The starting design was a 113-residue nanobody, modelled against a DUF4219 domain-containing protein from pomegranate (Punica granatum). All structures and binding changes here were computed, not measured.

Target: MEAGSSSFPSMAPPMFDGENYQAWVVKMIAYMEGCDLWEVLENDYEVAPLHENPTMNQIKYYKEMTTRKAKVKSCLFATVSPTIFTRIMRYGSAKAIWDFLKSEYEID

Starting nanobody: DVQLQASGGGSVQAGGSLRLSCVASQNIDSDSPMGWYRQVPGSQRERVALIIGDRIRYAGSVEGRFTISRDNAKNSIYLQMNNLKPEDSAVYYCRALVGDVYWGQGTQVTVSS

Residues are numbered sequentially along each chain, not by an antibody scheme. The nanobody sat against the target's C-terminal helix and neighbouring loops. CDR3 met the stretch from Gly92 to Phe100, CDR2 gathered around Ser103 and Glu104, and CDR1 reached Arg90, Phe100 and Ser103. Each round mutated the best design so far, called the template.

## Round 1: Leu97

CDR3's leucine 97, which rested against the target's Asp99 and Phe100, was changed to isoleucine. The model predicted a tighter grip, and this became the template. Ile97 touched the target's Tyr91, Ala96 and Asp99, while the binder's Ser32 gained a hydrogen bond to Arg90. Branching nearer the backbone may have suited this partly hydrophobic patch.

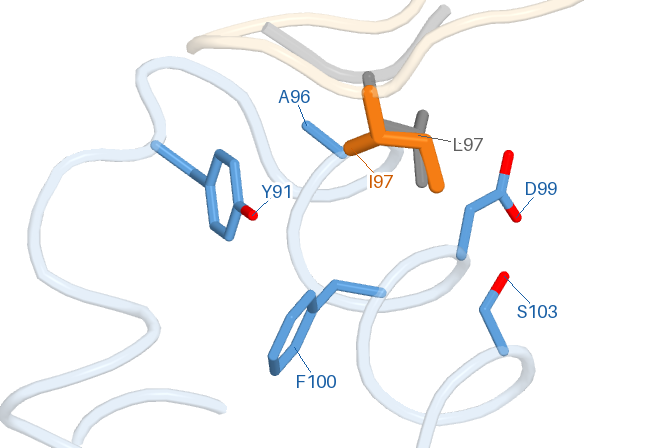
Leucine 97 (gray) to isoleucine (orange), with the target's Tyr91, Ala96, Asp99 and Phe100 in blue. Only one of the repeated predictions is pictured each time, with dashes for its possible hydrogen bonds; the text follows the consensus of the predictions, so the two can differ.

## Round 2: Leu50

In CDR2, leucine 50 lay against the target's Ser103 and was changed to glutamate. The variant gained predicted affinity and was carried forward. Glu50 kept the contact and added a hydrogen bond to Ser103, probably giving the serine the polar partner that leucine could not be.

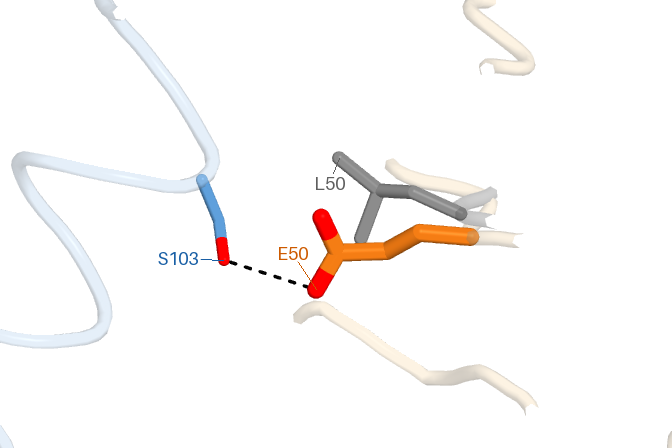
Leucine 50 to glutamate, beside the target's Ser103.

## Round 3: Arg55

CDR2's arginine 55, which held the target's Glu104 by a salt bridge and a hydrogen bond to its backbone, became lysine. The modelled interaction was about as strong, so the template stayed. Lys55 kept only the salt bridge, suggesting that positive charge was what mattered.

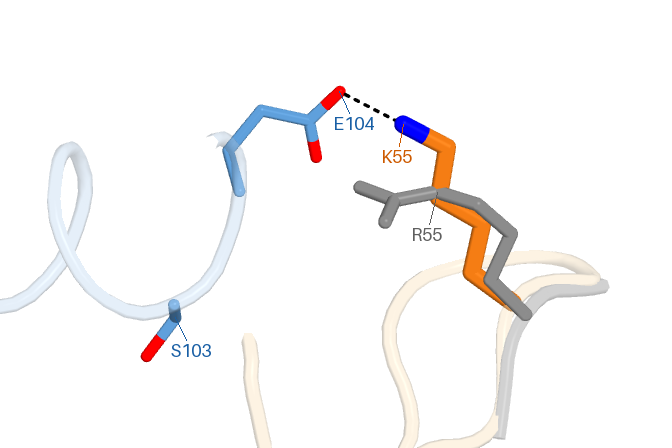
Arginine 55 to lysine, near the target's Ser103 and Glu104.

## Round 4: Ser32, Glu50, Arg57 and Tyr58

This round changed serine 32 to threonine, glutamate 50 to lysine, arginine 57 to serine and tyrosine 58 to arginine. The first three had hydrogen-bonded, respectively, to the target's Arg90, Ser103, and the backbone of Ser103, Glu104 and Glu106; Tyr58 grazed Asp108.

The predicted grip was far looser, and the variant was dropped. The model could not place it reliably. Reversing the charge at 50 and shortening Arg57 were plausible causes, though neither was isolated.

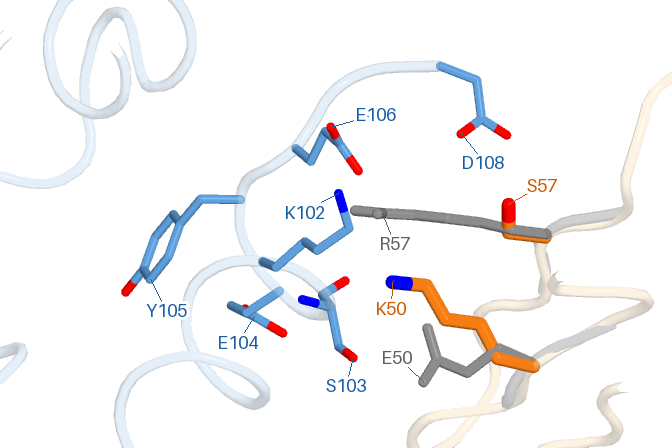
Arginine 57 to serine and glutamate 50 to lysine, laid onto the earlier pose near the target's Ser103, Glu104 and Glu106.

## Round 5: Ile97

Isoleucine 97, here touching the target's Tyr91, Ala96, Asp99 and Phe100, became methionine. The variant lost predicted affinity, so isoleucine stayed. Met97 added a backbone hydrogen bond to Tyr91 but left Ala96. The binder's Arg95 also lost its salt bridge, Asp100 its hydrogen bond and Val101 its contact with the target's Lys95. The longer, more flexible side chain may have unsettled CDR3.

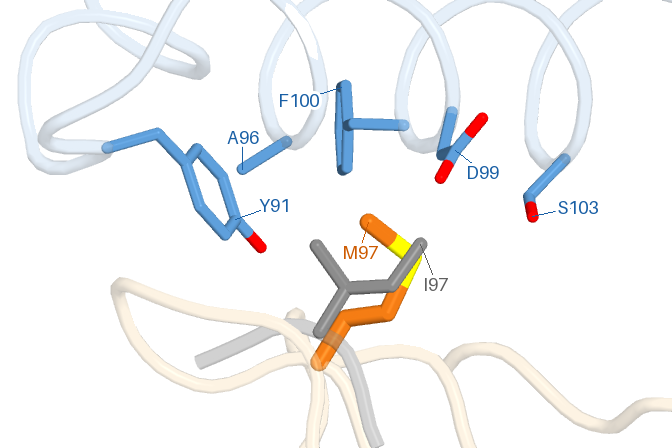
Isoleucine 97 to methionine, among the target's Tyr91, Ala96, Asp99 and Phe100.

## Round 6: Pro33, Tyr58, Ile97 and Asp100

The mutations were proline 33 to glutamate, tyrosine 58 to arginine, isoleucine 97 to valine and aspartate 100 to proline. On the target, Pro33 had touched Phe100 and Ser103, Tyr58 had brushed Asp108, Ile97 had occupied the Tyr91 patch, and Asp100 had hydrogen-bonded to Ser93.

The computed interaction was far weaker, and the template stood. No dependable binding position emerged. A charge beside the target's Phe100 or a proline constraining CDR3 could each have contributed.

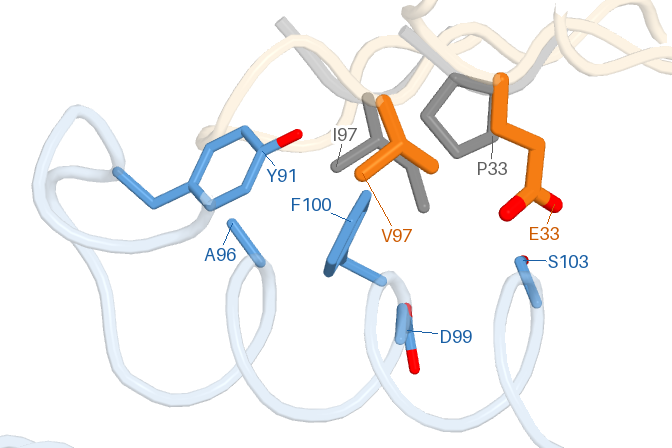
Isoleucine 97 to valine and proline 33 to glutamate, laid onto the earlier pose near the target's Tyr91, Phe100 and Ser103.

## Round 7: Gly99

CDR3's glycine 99, which shared a backbone-to-backbone hydrogen bond with the target's Gly92, became arginine. The binder was expected to hold on more tightly, making this the new template. Arg99 made only that same bond, so the contacts did not explain the gain. Replacing glycine may have steadied the loop.

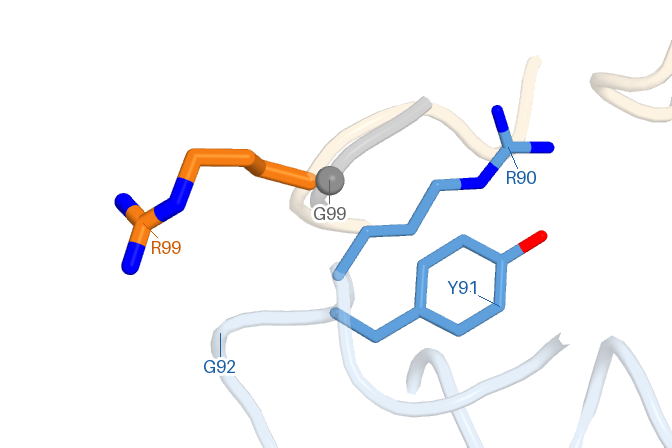
Glycine 99 to arginine, beside the target's Arg90, Tyr91 and Gly92.

## Round 8: Arg55

Arginine 55 to lysine was tried on the updated template, where the arginine still engaged the target's Glu104. Predicted affinity was essentially unchanged, and arginine stayed. This time lysine kept both the salt bridge and the hydrogen bond to the backbone, again suggesting that either cation would serve.

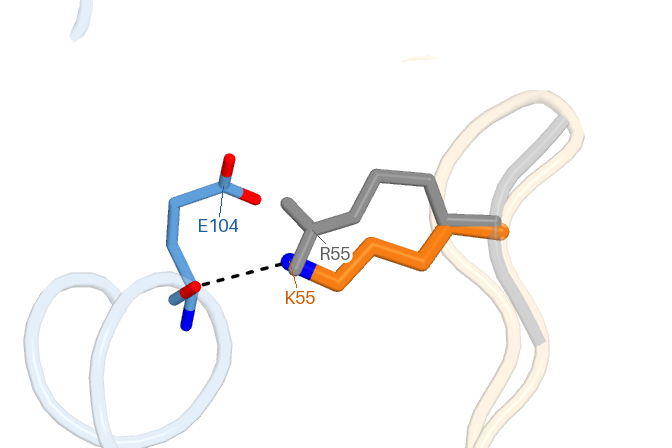
Arginine 55 to lysine, facing the target's Glu104.

## Round 9: Arg99

The binder's arginine 99, bonded through its backbone to the target's Gly92, became aspartate. The modelled interaction was neither clearly stronger nor weaker, and the template remained. The Gly92 bond survived, though the binder's Asp31 lost a backbone hydrogen bond to Arg90. Opposite charges fared alike, implying that round 7's gain had little to do with charge.

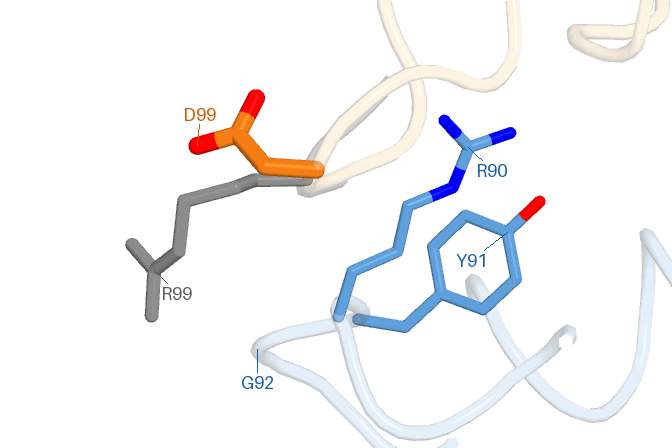
Arginine 99 to aspartate, beside the target's Arg90, Tyr91 and Gly92.

## Round 10: Val98

CDR3's valine 98, which only skimmed the target's Tyr91, became tyrosine. The predicted grip was about as tight, so valine stayed. The ring made equally little contact, probably because this position lay at the interface's edge. In the binder's CDR1, Ser32 gained a hydrogen bond to Arg90 as Asp31 lost one, and in CDR3 Ile97 picked up Phe100.

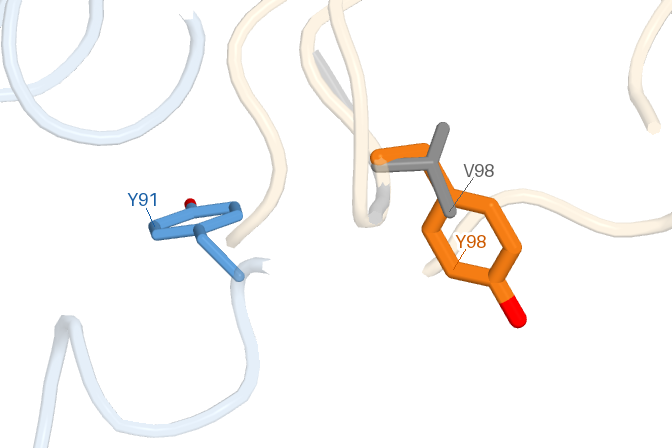
Valine 98 to tyrosine, near the target's Tyr91.

## Round 11: Arg55, Arg57, Ile97 and Arg99

This round changed arginine 55 to histidine, arginine 57 to histidine, isoleucine 97 to tyrosine and arginine 99 to tryptophan. The CDR2 arginines had held the target around Glu104, while Ile97 and Arg99 met it around Tyr91 and Gly92.

The variant lost a great deal of predicted affinity and was discarded. It docked elsewhere, with Tyr97 and Trp99 against the target's Asn57 and Lys60. Losing the CDR2 charges while enlarging CDR3 may have spoiled the original fit.

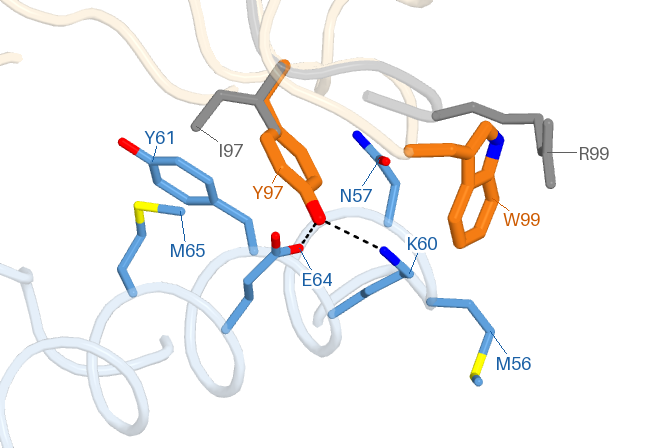
Isoleucine 97 to tyrosine and arginine 99 to tryptophan, with the old binder laid onto the new pose near the target's Asn57, Lys60 and Tyr61.

## Round 12: Ser32, Arg55, Ile97 and Val98

The mutations were serine 32 to glycine, arginine 55 to glycine, isoleucine 97 to valine and valine 98 to phenylalanine. Arg55 had paired with the target's Glu104 and Ile97 had touched Tyr91, Ala96 and Asp99; Ser32 and Val98 had only brushed Arg90 and Tyr91.

The computed interaction was much weaker, so the template was kept. The binder shifted, Gly55 made no lasting contact and Val97 missed the target's Asp99. Salt bridges from the binder's Asp29 to Arg90 and Arg47 to Asp108 also broke. The smaller side chains at 55 and 97 may have loosened two anchors at once.

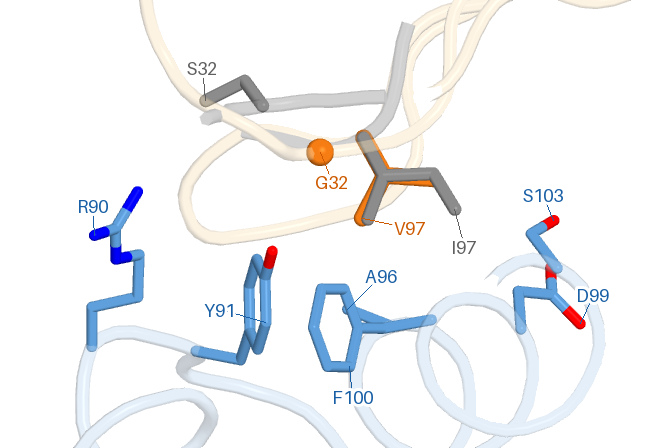
Isoleucine 97 to valine and serine 32 to glycine, near the target's Arg90, Tyr91, Ala96 and Asp99.

## Round 13: Ser32

CDR1's serine 32, in slight contact with the target's Arg90, became aspartate. The expected grip was about the same, and serine stayed. Asp32 formed a salt bridge with Arg90 and a hydrogen bond to Tyr91. These may only have repaid the cost of stripping water from the charges.

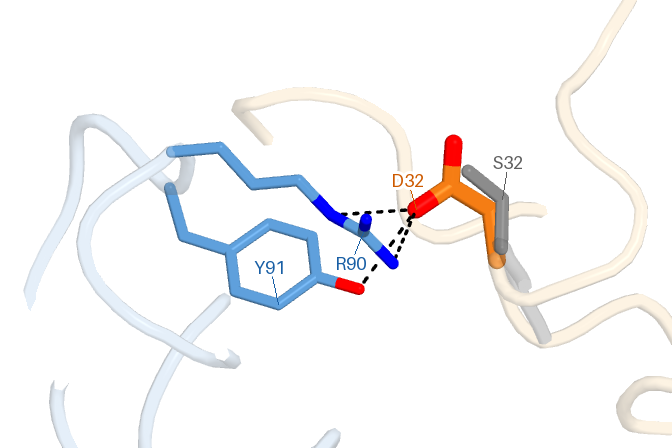
Serine 32 to aspartate, beside the target's Arg90 and Tyr91.

## Round 14: Glu50, Ile97, Val98 and Val101

This round changed glutamate 50 to leucine, isoleucine 97 to leucine, valine 98 to isoleucine and valine 101 to phenylalanine. On the target, Glu50 had bonded to Ser103, Ile97 and Val98 had met Tyr91, and Val101 had rested on Lys95, Ala96 and Asp99.

Predicted affinity fell sharply, and the variant was set aside. Its placement was uncertain. It undid the mutations of rounds 1 and 2, and phenylalanine may have crowded the helix.

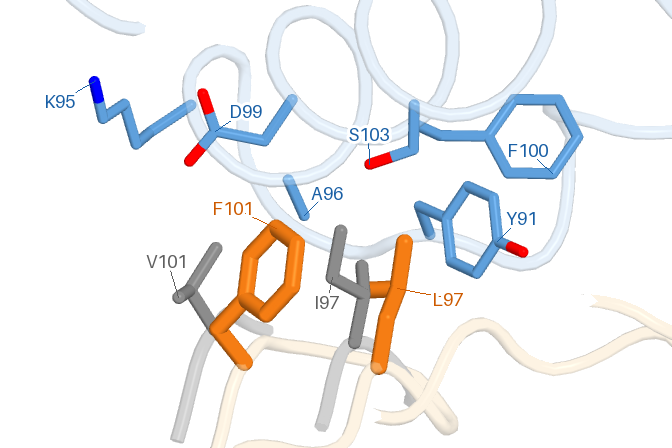
Isoleucine 97 to leucine and valine 101 to phenylalanine, near the target's Tyr91, Lys95, Ala96 and Asp99.

## Round 15: Ser32, Pro33, Ile56 and Arg99

The mutations were serine 32 to threonine, proline 33 to leucine, isoleucine 56 to threonine and arginine 99 to aspartate. Ser32 had grazed the target's Arg90, Pro33 had touched Phe100 and Ser103, and Arg99 had bonded to Gly92; Ile56 had no regular partner.

The modelled interaction was stronger, and all four were carried forward. Leu33 additionally reached the target's Glu104, while the other three kept their predecessors' roles. The binder's Ile97 regained Phe100, though Ile52 left Ser103 and Arg55 neared the like-charged Arg87. Fuller packing at 33 may have helped, but was never tested alone.

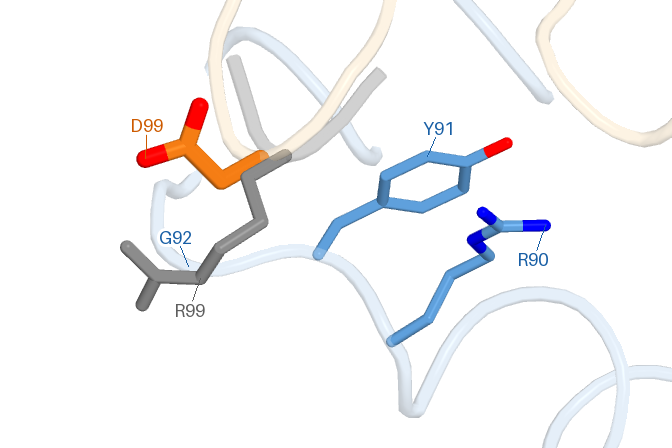
Arginine 99 to aspartate, beside the target's Arg90, Tyr91 and Gly92.

## Round 16: Val101

CDR3's valine 101, nestled against the target's Lys95, Ala96 and Asp99, became isoleucine. The predicted grip was looser, so valine stayed. Ile101 touched the same residues; the binder's Arg57 gained a salt bridge to Asp108, while Glu50 lost its packing against Ser103. The contacts gave no clear explanation, though the extra bulk may have nudged the binder.

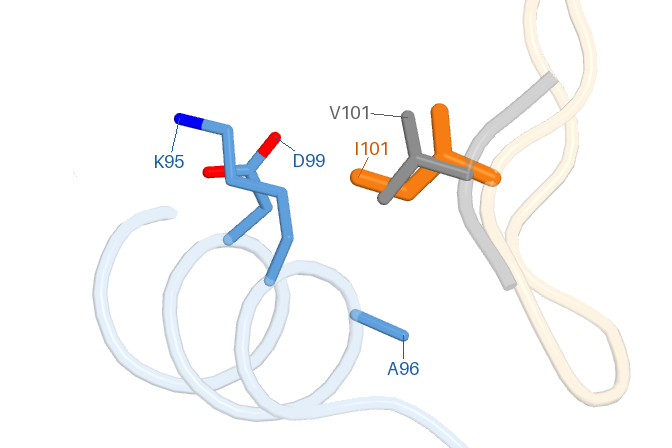
Valine 101 to isoleucine, against the target's Lys95, Ala96 and Asp99.

## What the predictions favored

The best design came from round 15, carrying Thr32, Leu33, Glu50, Thr56, Ile97 and Asp99. It was predicted to bind far more strongly than the start, with a confidently modelled interface.

Final nanobody: DVQLQASGGGSVQAGGSLRLSCVASQNIDSDTLMGWYRQVPGSQRERVAEIIGDRTRYAGSVEGRFTISRDNAKNSIYLQMNNLKPEDSAVYYCRAIVDDVYWGQGTQVTVSS

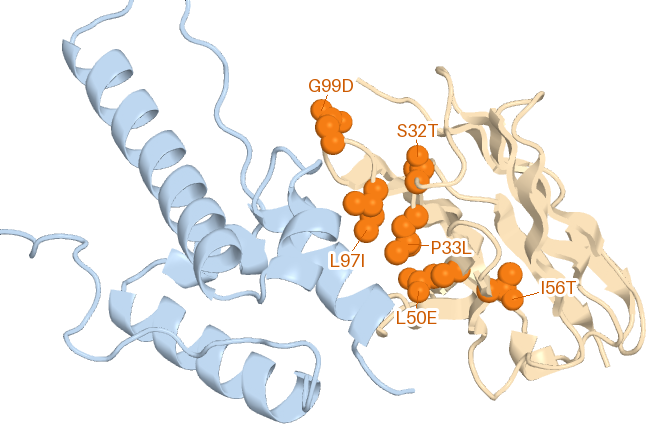
The final complex, with the target pale blue, the binder pale orange and side chains that differ from the start as orange spheres.

The predictions favored compact hydrophobic side chains against the target's helix: isoleucine at binder position 97, over leucine or methionine, and valine at 101, over isoleucine. Leu33 covered the target's Phe100, although its own contribution was unproven. At binder position 99, the backbone bond to Gly92 persisted with either arginine or aspartate, and both appeared preferable to glycine.

Around that core, the preferred design had Glu50 hydrogen-bonding to the target's Ser103, a positive charge at 55 for Glu104, and Arg57 holding the nearby backbone. The binder's Asp29, Arg47 and Arg95 paired with the target's Arg90, Asp108 and Asp99. Extra charge at 32 or a ring at 98 brought no predicted benefit. The predictions argued against longer side chains at 97 or 101, and most strongly against replacing several anchoring residues at once.